# Designing an antibody Fv against a transcriptional regulator

One glutamate stands out on our target, a transcriptional regulator. It sits on a helix, where the starting antibody Fv surrounds it with hydrogen bonds and hydrophobic side chains.

Target: MTLTDASRHPFSDHPHAPASTCSAEHPESTVIRDVLSRLGDKWSLLVIGLLHDRSLRFTELQRRIDGISHRMLTQTLRSLERDGLVSRTSYPEIPPRVEYAATPLGRSLAEPVLGLVGWAAEHHAEIDAAREAYDGA

Starting design: VH: QVQLVQSGSELKKPGASVKVSCKASGYNLNNVLIHWVRQAPGQGLEWMGWILFGPEITTYADDFKGRFVFSLDTSVSTAYLQISSLKAEDTAVYYCARVDDKTKQFGYWGQGTLVTVSS VL: DIVMTQSPLSLPVTPGEPASISCKSSQSLPSPELANYLFAWYLQKPGQSPQLLIYWASNRASGVPDRFSGSGSGTDFTLKISRVEAEDVGVYYCKQQLFRVAFGQGTKLEIK

Predicted complex (target, then binder):
């Protein structure tokens, strides 16, 4: 990329600040960062990894994710649902059975997520050793 | 000393189910991937997918989505491969494998489980 | 997905002669170093599980004789045996793994 026109085009005569404030506020400066911030949450990655090929109940998700609190799982599922990555289905039983699954959008994200999960599983020992060496130096 | 020990050979009829076990020993398996690999008679190795010890996150290769289900029993350090609605074409040796920390390649393999499906 | 293509698929060799097996990846990876790091050769002797021969394209696994050598160049990988011995009989597989695992079709090495 060349900055050939930053000095050539950044003239103050672009009077679409109201429209650009409304329409351009998010695309480049925050969108990737915001998505990565949400996906960088360890609970979100584990939930996507668990739901990409199956439906699970809340209690089952909580059981499979060691260390997650009820509050954290609730917040994680709401955030993923809000992002359109996870769907929630309630079945009429006593008590009602609620299951979560990945949406088509959530499943399209599964491959990179599974790649990261698999990498972490197979390389965490090297990371731990490096951290110990750094901390003990 | 990592070791993967699989269940014995199986003879099944079409339409039945089979569950192959792969018991891991040697050290803590939490957060370890167990890979499954198929080898039909006279054929090459086919990667089937993996399961993560602990949360039971799974990945299946495209050809193995459906009738093939990976599962775990962490209390006995054992991974399972279940094949439902068996077909003659499922006749194969099934291996479990895991990555060696030093080489980052499949350094530990089970001995294989022959599943034979015939009328 | 990555497809690994081996050649030849059948390799009859006279004892004491060299052998060479080629494996080609269907996709290049961002760097040759990554491609090599993810690449391995396995030998499956008759009646046995596969065993690791070469990791990271060129490093011999523990206990593997120095007559085995491997090299990689982008998408092209080669396993060489400088002098084939009777114990080298079996099927040789290449493998590469980024997220998913891909094995080559196998090369059956036989003594003439």
């Amino acid at each position: 990329m060349t900055l050939t026109d930053a000095s050539r085009h950044p003239f103050s005569d672009h009077p679409h600040a109201p429209a650009s404030t409304c329409s351009a506020e998010h695309p480049e400066s925050t969108v990737i960062r915001d998505v990565l911030s949400r996906l960088g949450d360890k609970w979100s990655l584990l939930v996507i990894g668990l739901l990409h090929d199956r439906s699970l109940r809340f209690t089952e998700l909580q059981r499979r994710i060691d260390g997650i609190s009820h509050r954290m799982l609730t917040q994680t599922l709401r955030s993923l649902e809000r992002d359109g990555l996870v769907s929630r289905t309630s079945y009429p039983e006593i008590p009602p059975r609620v299951e979560y699954a990945a949406t088509p959008l959530g499943r399209s994200l599964a491959e990179p997520v599974l790649g990261l999960v698999g990498w972490a599983a197979e390389h965490h020992a090297e990371i731990d050793a490096a951290r110990e060496a750094y901390d003990g130096a | 000393q990592v070791q993967l020990v699989q269940s014995g050979s199986e003879l099944k009829k079409p339409g039945a189910s089979v569950k192959v076990s792969c018991k891991a020993s040697g050290y803590n398996l939490n957060n370890v991937l167990i890979h499954w690999v198929r080898q039909a008679p006279g054929q090459g190795l086919e990667w089937m997918g993996w399961i993560l010890f602990g949360p039971e996150i799974t990945t299946y290769a495209d050809d193995f989505k459906g009738r093939f289900v990976f599962s775990l029993d962490t209390s006995v350090s054992t991974a399972y491969l279940q094949i439902s609605s068996l077909k003659a074409e499922d006749t194969a040796v099934y291996y479990c494998a895991r990555v060696d920390d030093k080489t980052k390649q499949f350094g530990y393999w089970g001995q294989g489980t022959l599943v034979t499906v015939s009328s | 997905d990555i497809v690994m293509t081996q050649s030849p698929l059948s390799l009859p060799v006279t004892p004491g002669e060299p052998a060479s097996i080629s494996c080609k990846s269907s996709q290049s990876l961002p760097s040759p170093e990554l491609a090599n790091y993810l690449f391995a050769w396995y030998l499956q002797k008759p009646g046995q599980s596969p065993q690791l021969l070469i990791y990271w394209a060129s490093n011999r696994a523990s206990g593997v004789p120095d007559r085995f050598s491997g090299s990689g160049s982008g998408t092209d990988f080669t396993l060489k045996i400088s002098r084939v011995e009777a114990e080298d009989v079996g099927v040789y597989y290449c493998k590469q793994q980024l997220f998913r695992v891909a094995f080559g079709q196998g090369t059956k090495l036989e003594i003439k």

The glutamate is Glu122, numbering sequentially along each chain shown. Binder residues are labelled heavy-chain or light-chain, and all others belong to the target. Nothing here is measured: structures and outcomes alike are computed predictions. Each step mutates the best design so far, called the reference.

Step 1. For heavy-chain E56D with light-chain F99L, we'd expect weaker binding than the reference's. The shorter aspartate keeps the salt bridge to Arg64 and backbone hydrogen bond to Arg54, but stops packing against Arg64. The leucine only grazes Gly115, where phenylalanine covered Glu111, Leu114 and Gly115. Either loss could be responsible.

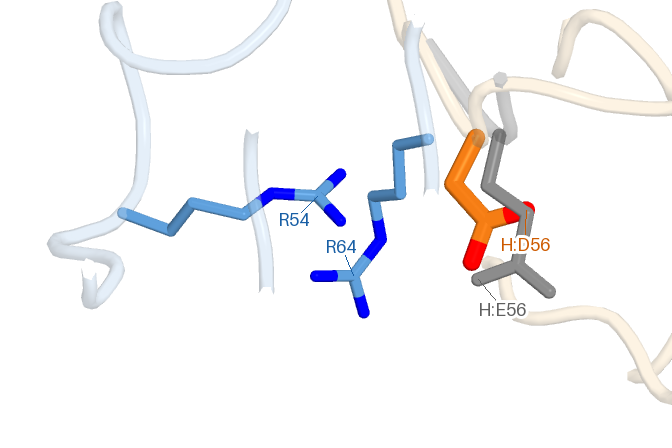
Heavy-chain E56D beside Arg54 and Arg64, with the old side chain gray, the new one orange and target residues blue. In every panel, a dashed line is a polar contact in that particular model; the text follows the consensus of the predictions, so the two can differ.

Step 2. Computationally, the binder carrying heavy-chain L33Y and E56Y compares very unfavorably with the reference. The leucine lay against Gly118, Ala121 and Glu122, and the glutamate paired with Arg64. Bulky, neutral rings may suit these spots poorly, but the variant cannot be placed reliably, so its contacts are unknown.

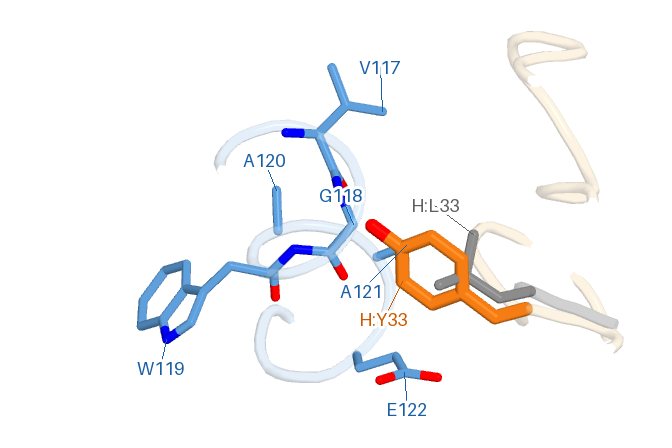
Heavy-chain L33Y, overlaid on the earlier pose, beside target residues Val117 through Glu122.

Step 3. The variant with heavy-chain N31Y and light-chain L98K is predicted to bind better and becomes the reference. The tyrosine brushes Ala121, as the asparagine did, and just reaches Asp66. Light-chain position 98 makes no stable contact before or after. These contacts don't explain the gain.

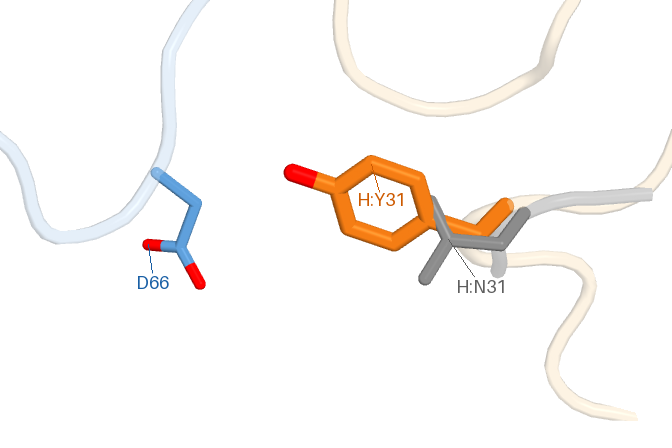
Heavy-chain N31Y near target Asp66.

Step 4. Next is heavy-chain T59M, which is modelled to bind more strongly and is carried forward. Threonine scarcely reached Leu114, while the longer, flexible methionine settles against it. This hydrophobic match probably outweighs the packing lost between light-chain Phe99 and Glu111.

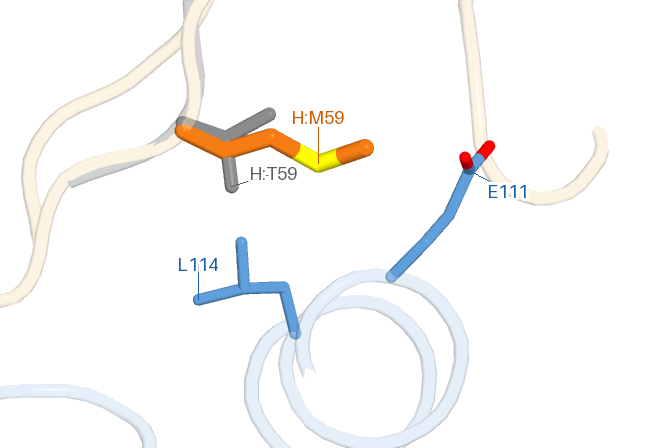
Heavy-chain T59M with target Glu111 and Leu114.

Step 5. With heavy-chain G54H and T58N plus light-chain R100F, the predicted interaction is greatly weakened. Asparagine keeps the backbone hydrogen bond to His52 but loses threonine's bonds to Asp53 and Arg54, and heavy-chain Glu56 also loses its bond to Arg54. Phenylalanine trades the Glu111 salt bridge for packing, and histidine leans on Asp66. The added packing seems a poor substitute for polar contacts, though no single mutation can be blamed.

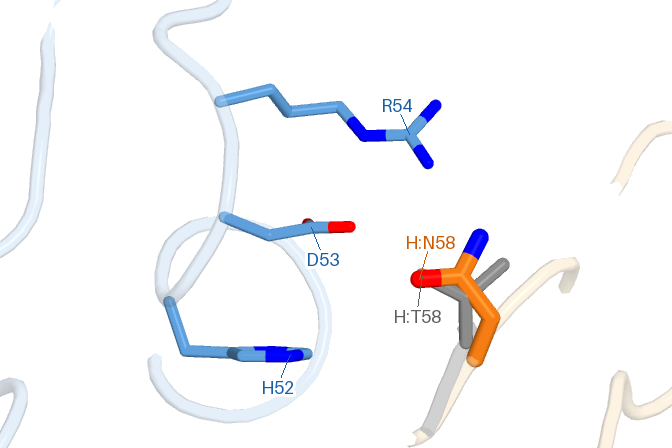
Heavy-chain T58N beside target His52, Asp53 and Arg54.

Step 6. For heavy-chain I57V, we'd expect binding to be weaker. Valine, a carbon smaller, still meets Gly49 and Leu50 but falls short of Leu46, which isoleucine covers in the reference. Heavy-chain Pro55 also stops packing against Arg64. Reaching fully into this hydrophobic patch appears to matter.

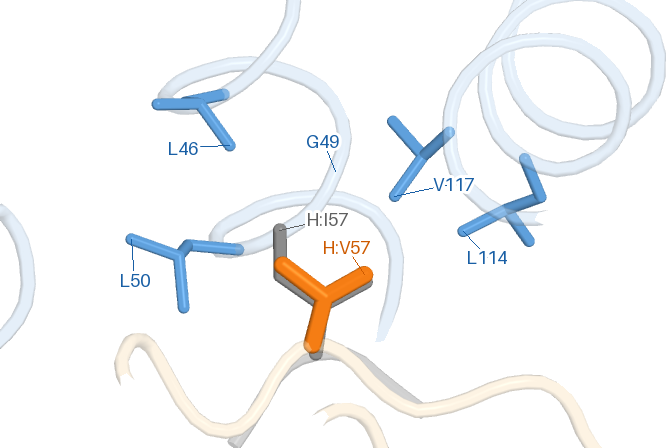
Heavy-chain I57V among target Leu46, Gly49, Leu50, Leu114 and Val117.

Step 7. Computationally, the binder carrying heavy-chain F53W and P55I with light-chain L38N compares favorably and becomes the reference. Where proline lay against Arg64, isoleucine meets Leu46 and Leu50. Heavy-chain Trp50 and Ile57 pick up Val117, and heavy-chain Lys104 packs against Glu122. In exchange, heavy-chain Leu33 leaves Gly118 and Glu122, and heavy-chain His35 loses its hydrogen bond to Glu122. Better hydrophobic burial is a plausible cause, but the other two mutations, though without stable target contacts, may contribute.

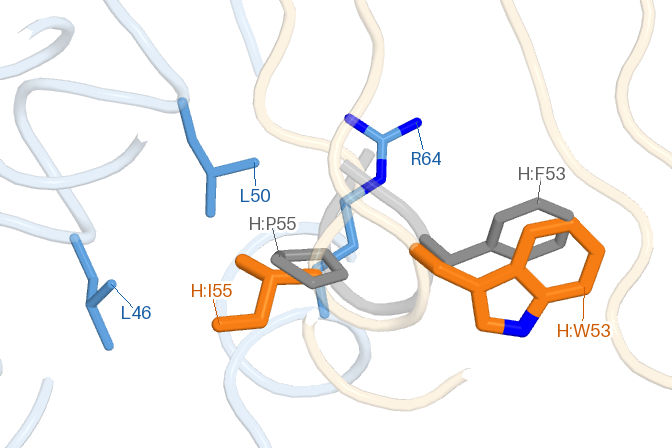
Heavy-chain P55I and F53W with target Leu46, Leu50 and Arg64.

Step 8. The variant with heavy-chain N30Y and light-chain R100Y is predicted to bind about as well, so the reference stays. The heavy-chain tyrosine skims His124, as asparagine did, and also Asp66. The light-chain tyrosine only brushes Glu111, so arginine's salt bridge there may be dispensable, unless the other mutation offsets its loss.

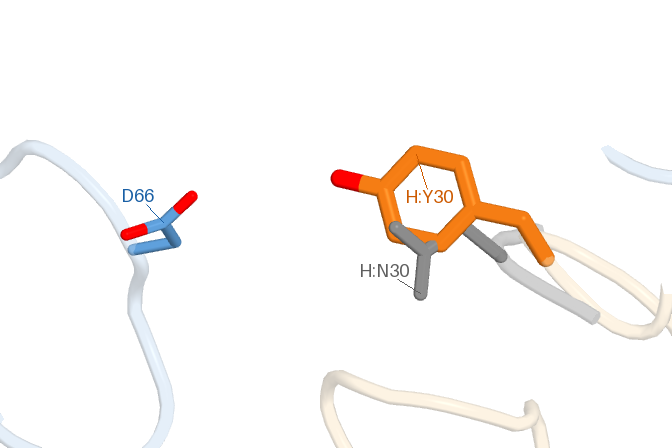
Heavy-chain N30Y near target Asp66.

Step 9. Now come light-chain P32D and Q97K. This binder is modelled to bind more strongly, and both mutations are kept. Glutamine only grazed Glu122, whereas the longer, positively charged lysine forms a salt bridge with it. That pairing is the likelier explanation, since light-chain position 32 has no stable contact either way, but neither mutation is tested alone.

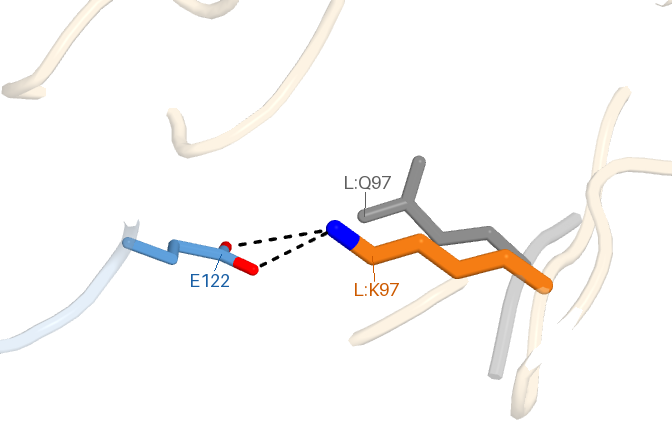
Light-chain Q97K beside target Glu122.

Step 10. In the light-chain F99K variant, the predicted interaction is preserved, and the reference is unchanged. Phenylalanine rested on Gly115, while lysine makes only glancing contact with Glu111 and Pro112. The aromatic ring seems to add little in this design.

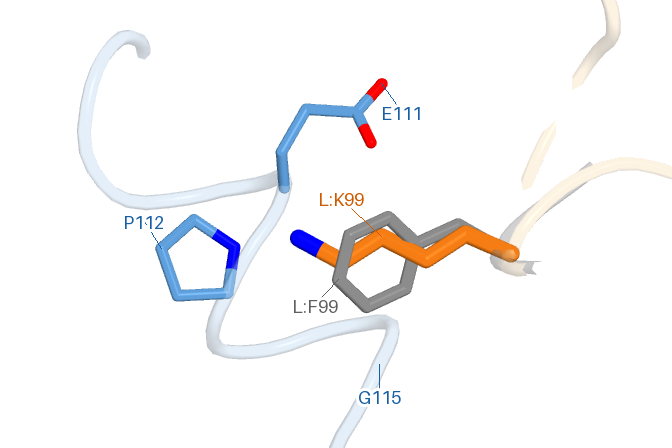
Light-chain F99K with target Glu111, Pro112 and Gly115.

Step 11. For heavy-chain Y31T and L33G, we'd expect far weaker binding. Threonine loses tyrosine's light touch on Ala121 and His124, and glycine has no side chain to replace leucine against Ala121. Heavy-chain Trp50 and Ile57 also come off Val117, suggesting that trimming this loop unsettles the neighboring one.

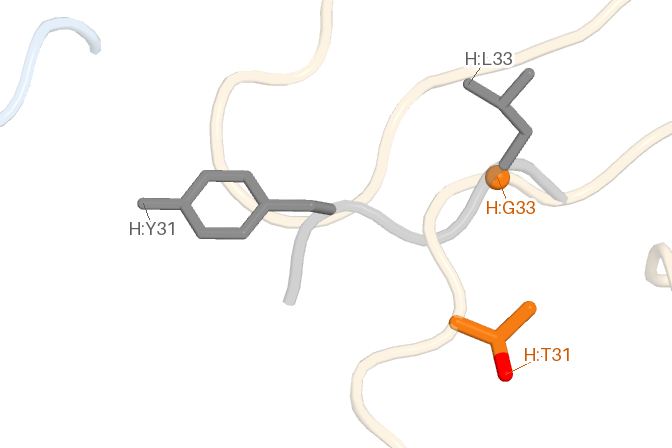
Heavy-chain Y31T and L33G, with the old binder overlaid on the new pose and no target residue close enough to draw.

Step 12. Computationally, the binder carrying heavy-chain W50S with light-chain Y37W and R100A fares far worse than the reference. None of the new side chains holds a contact. Gone are the heavy-chain tryptophan's packing against Leu114 and Val117, the tyrosine's brush with His123 and the arginine's bridge to Glu111. Heavy-chain Ile55 and Ile57 also lose Leu46. The small, polar serine is a natural suspect, but the effects are entangled.

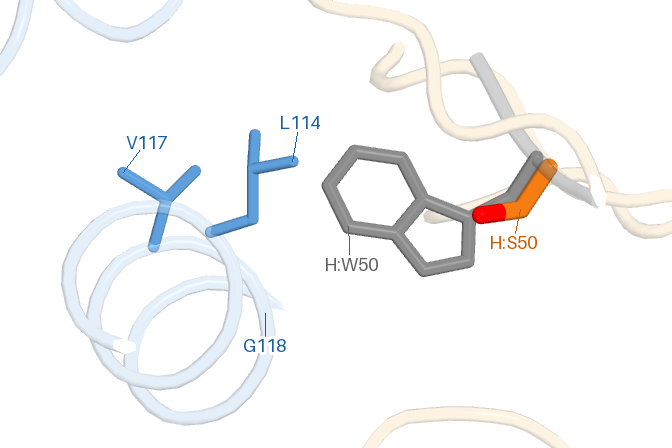
Heavy-chain W50S with target Leu114, Val117 and Gly118.

Step 13. The variant with heavy-chain I57L and light-chain Y37K is predicted to bind much worse. Leucine keeps Gly49, Leu50 and Val117 but, like valine earlier, misses Leu46. Heavy-chain Ile55 loses Leu46 too, and heavy-chain Glu56 and Thr58 lose their hydrogen bonds to Arg54. Branching may matter as much as size here, although the lysine, which gives up a faint contact with His123, could share the blame.

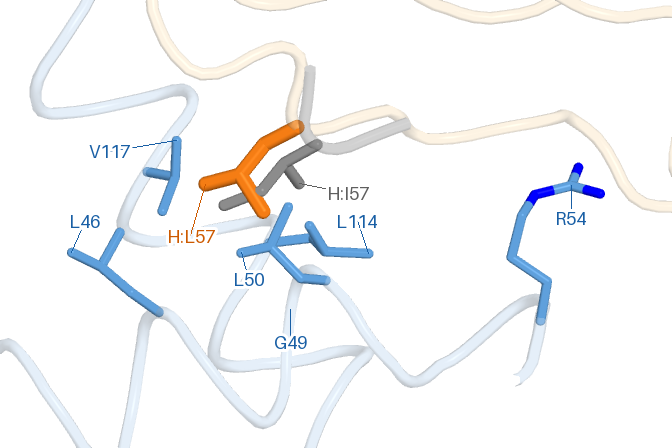
Heavy-chain I57L among target Leu46, Gly49, Leu50, Arg54, Leu114 and Val117.

Step 14. Next is light-chain F99M, which is modelled to bind about as strongly as the reference and is not kept. Methionine stays against Gly115 and adds packing with Glu111, to no evident benefit. Again, the position looks tolerant.

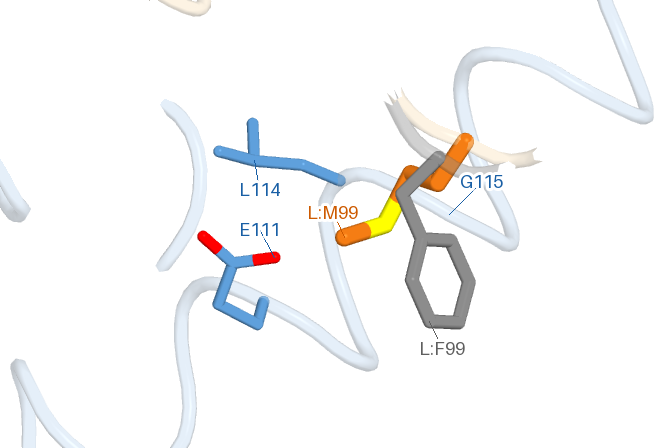
Light-chain F99M with target Glu111, Leu114 and Gly115.

Step 15. In the heavy-chain W50V variant, the predicted interaction is sharply weakened. Valine reaches neither Leu114 nor Val117, and heavy-chain Ile57 loses Val117 as well. This time the position is isolated, and hydrophobicity alone isn't enough: spanning the gap to the helix probably takes something as broad as tryptophan.

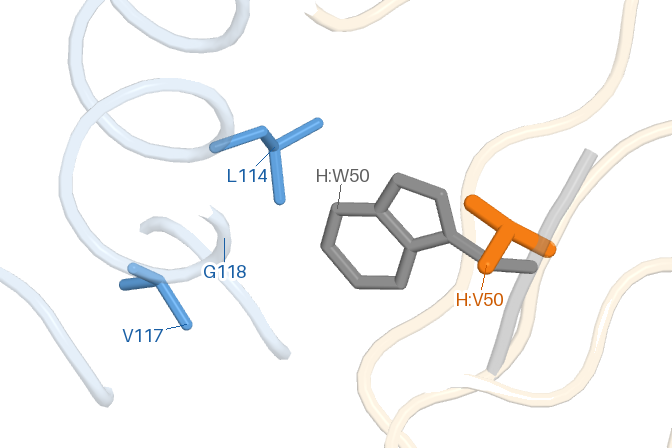
Heavy-chain W50V with target Leu114, Val117 and Gly118.

Step 16. For heavy-chain L52G and I55M, we'd expect much weaker binding. Glycine gives up leucine's faint contacts with Val117 and Ala121, and methionine keeps Leu46 but not Leu50. Heavy-chain Glu56 loses its bridge to Arg64 and heavy-chain Ile57 leaves Leu46, though heavy-chain Tyr31 settles against His124. Both mutations add flexibility, which may loosen the loop.

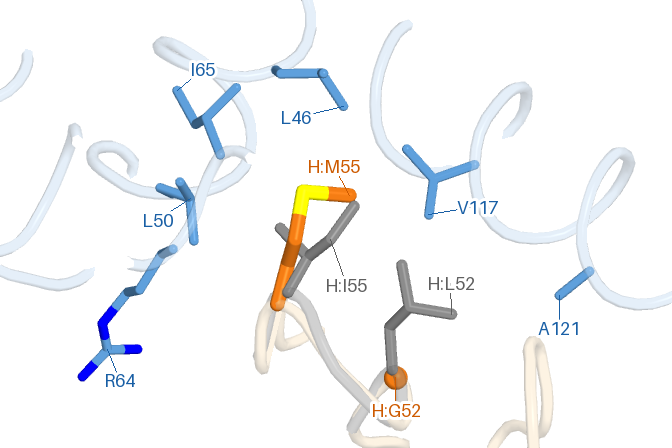
Heavy-chain I55M and L52G with target Leu46, Leu50, Arg64, Ile65, Val117 and Ala121.

The best design overall comes from step 9 and is predicted to bind far better than the start, with a confidently modelled interface. It carries heavy-chain N31Y, F53W, P55I and T59M, and light-chain P32D, L38N, Q97K and L98K.

Final design: VH: QVQLVQSGSELKKPGASVKVSCKASGYNLNYVLIHWVRQAPGQGLEWMGWILWGIEITMYADDFKGRFVFSLDTSVSTAYLQISSLKAEDTAVYYCARVDDKTKQFGYWGQGTLVTVSS VL: DIVMTQSPLSLPVTPGEPASISCKSSQSLPSDELANYNFAWYLQKPGQSPQLLIYWASNRASGVPDRFSGSGSGTDFTLKISRVEAEDVGVYYCKQKKFRVAFGQGTKLEIK

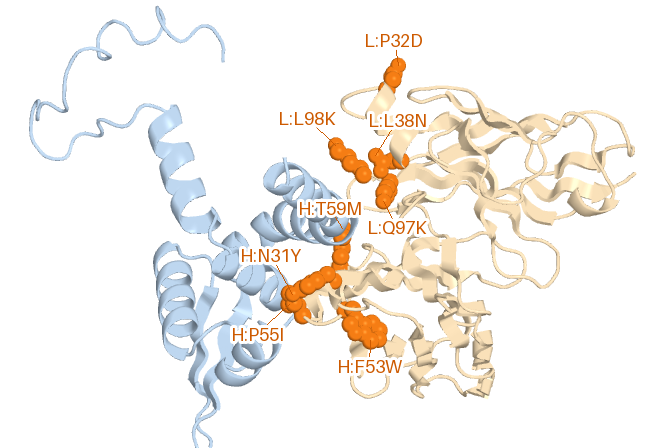
The final complex, with the target pale blue, the binder pale orange and side chains that differ from the start as orange spheres.

What does this target want? Above all, the predictions favor a well-fitted hydrophobic face on CDR-H2, the second heavy-chain binding loop. That means a large aromatic, heavy-chain Trp50, over Leu114 and Val117, the branched heavy-chain Ile55 and Ile57 over Leu46 and Leu50, and the long heavy-chain Met59 against Leu114. Nearby, heavy-chain Leu33 covers Ala121.

Around that core, the favored designs supply polar partners, though none is tested alone. Heavy-chain Thr58 hydrogen-bonds to the loop from His52 to Arg54, heavy-chain Glu56 pairs with Arg64, and light-chain Lys97 and heavy-chain Lys104 bridge to Glu122 and Glu126, respectively. Light-chain position 99, and perhaps 100, allows more freedom. The predictions argue against shrinking heavy-chain Trp50 or Ile57 and, less certainly, against putting glycine at heavy-chain 33 or 52 or giving up the hydrogen bonds to Arg54.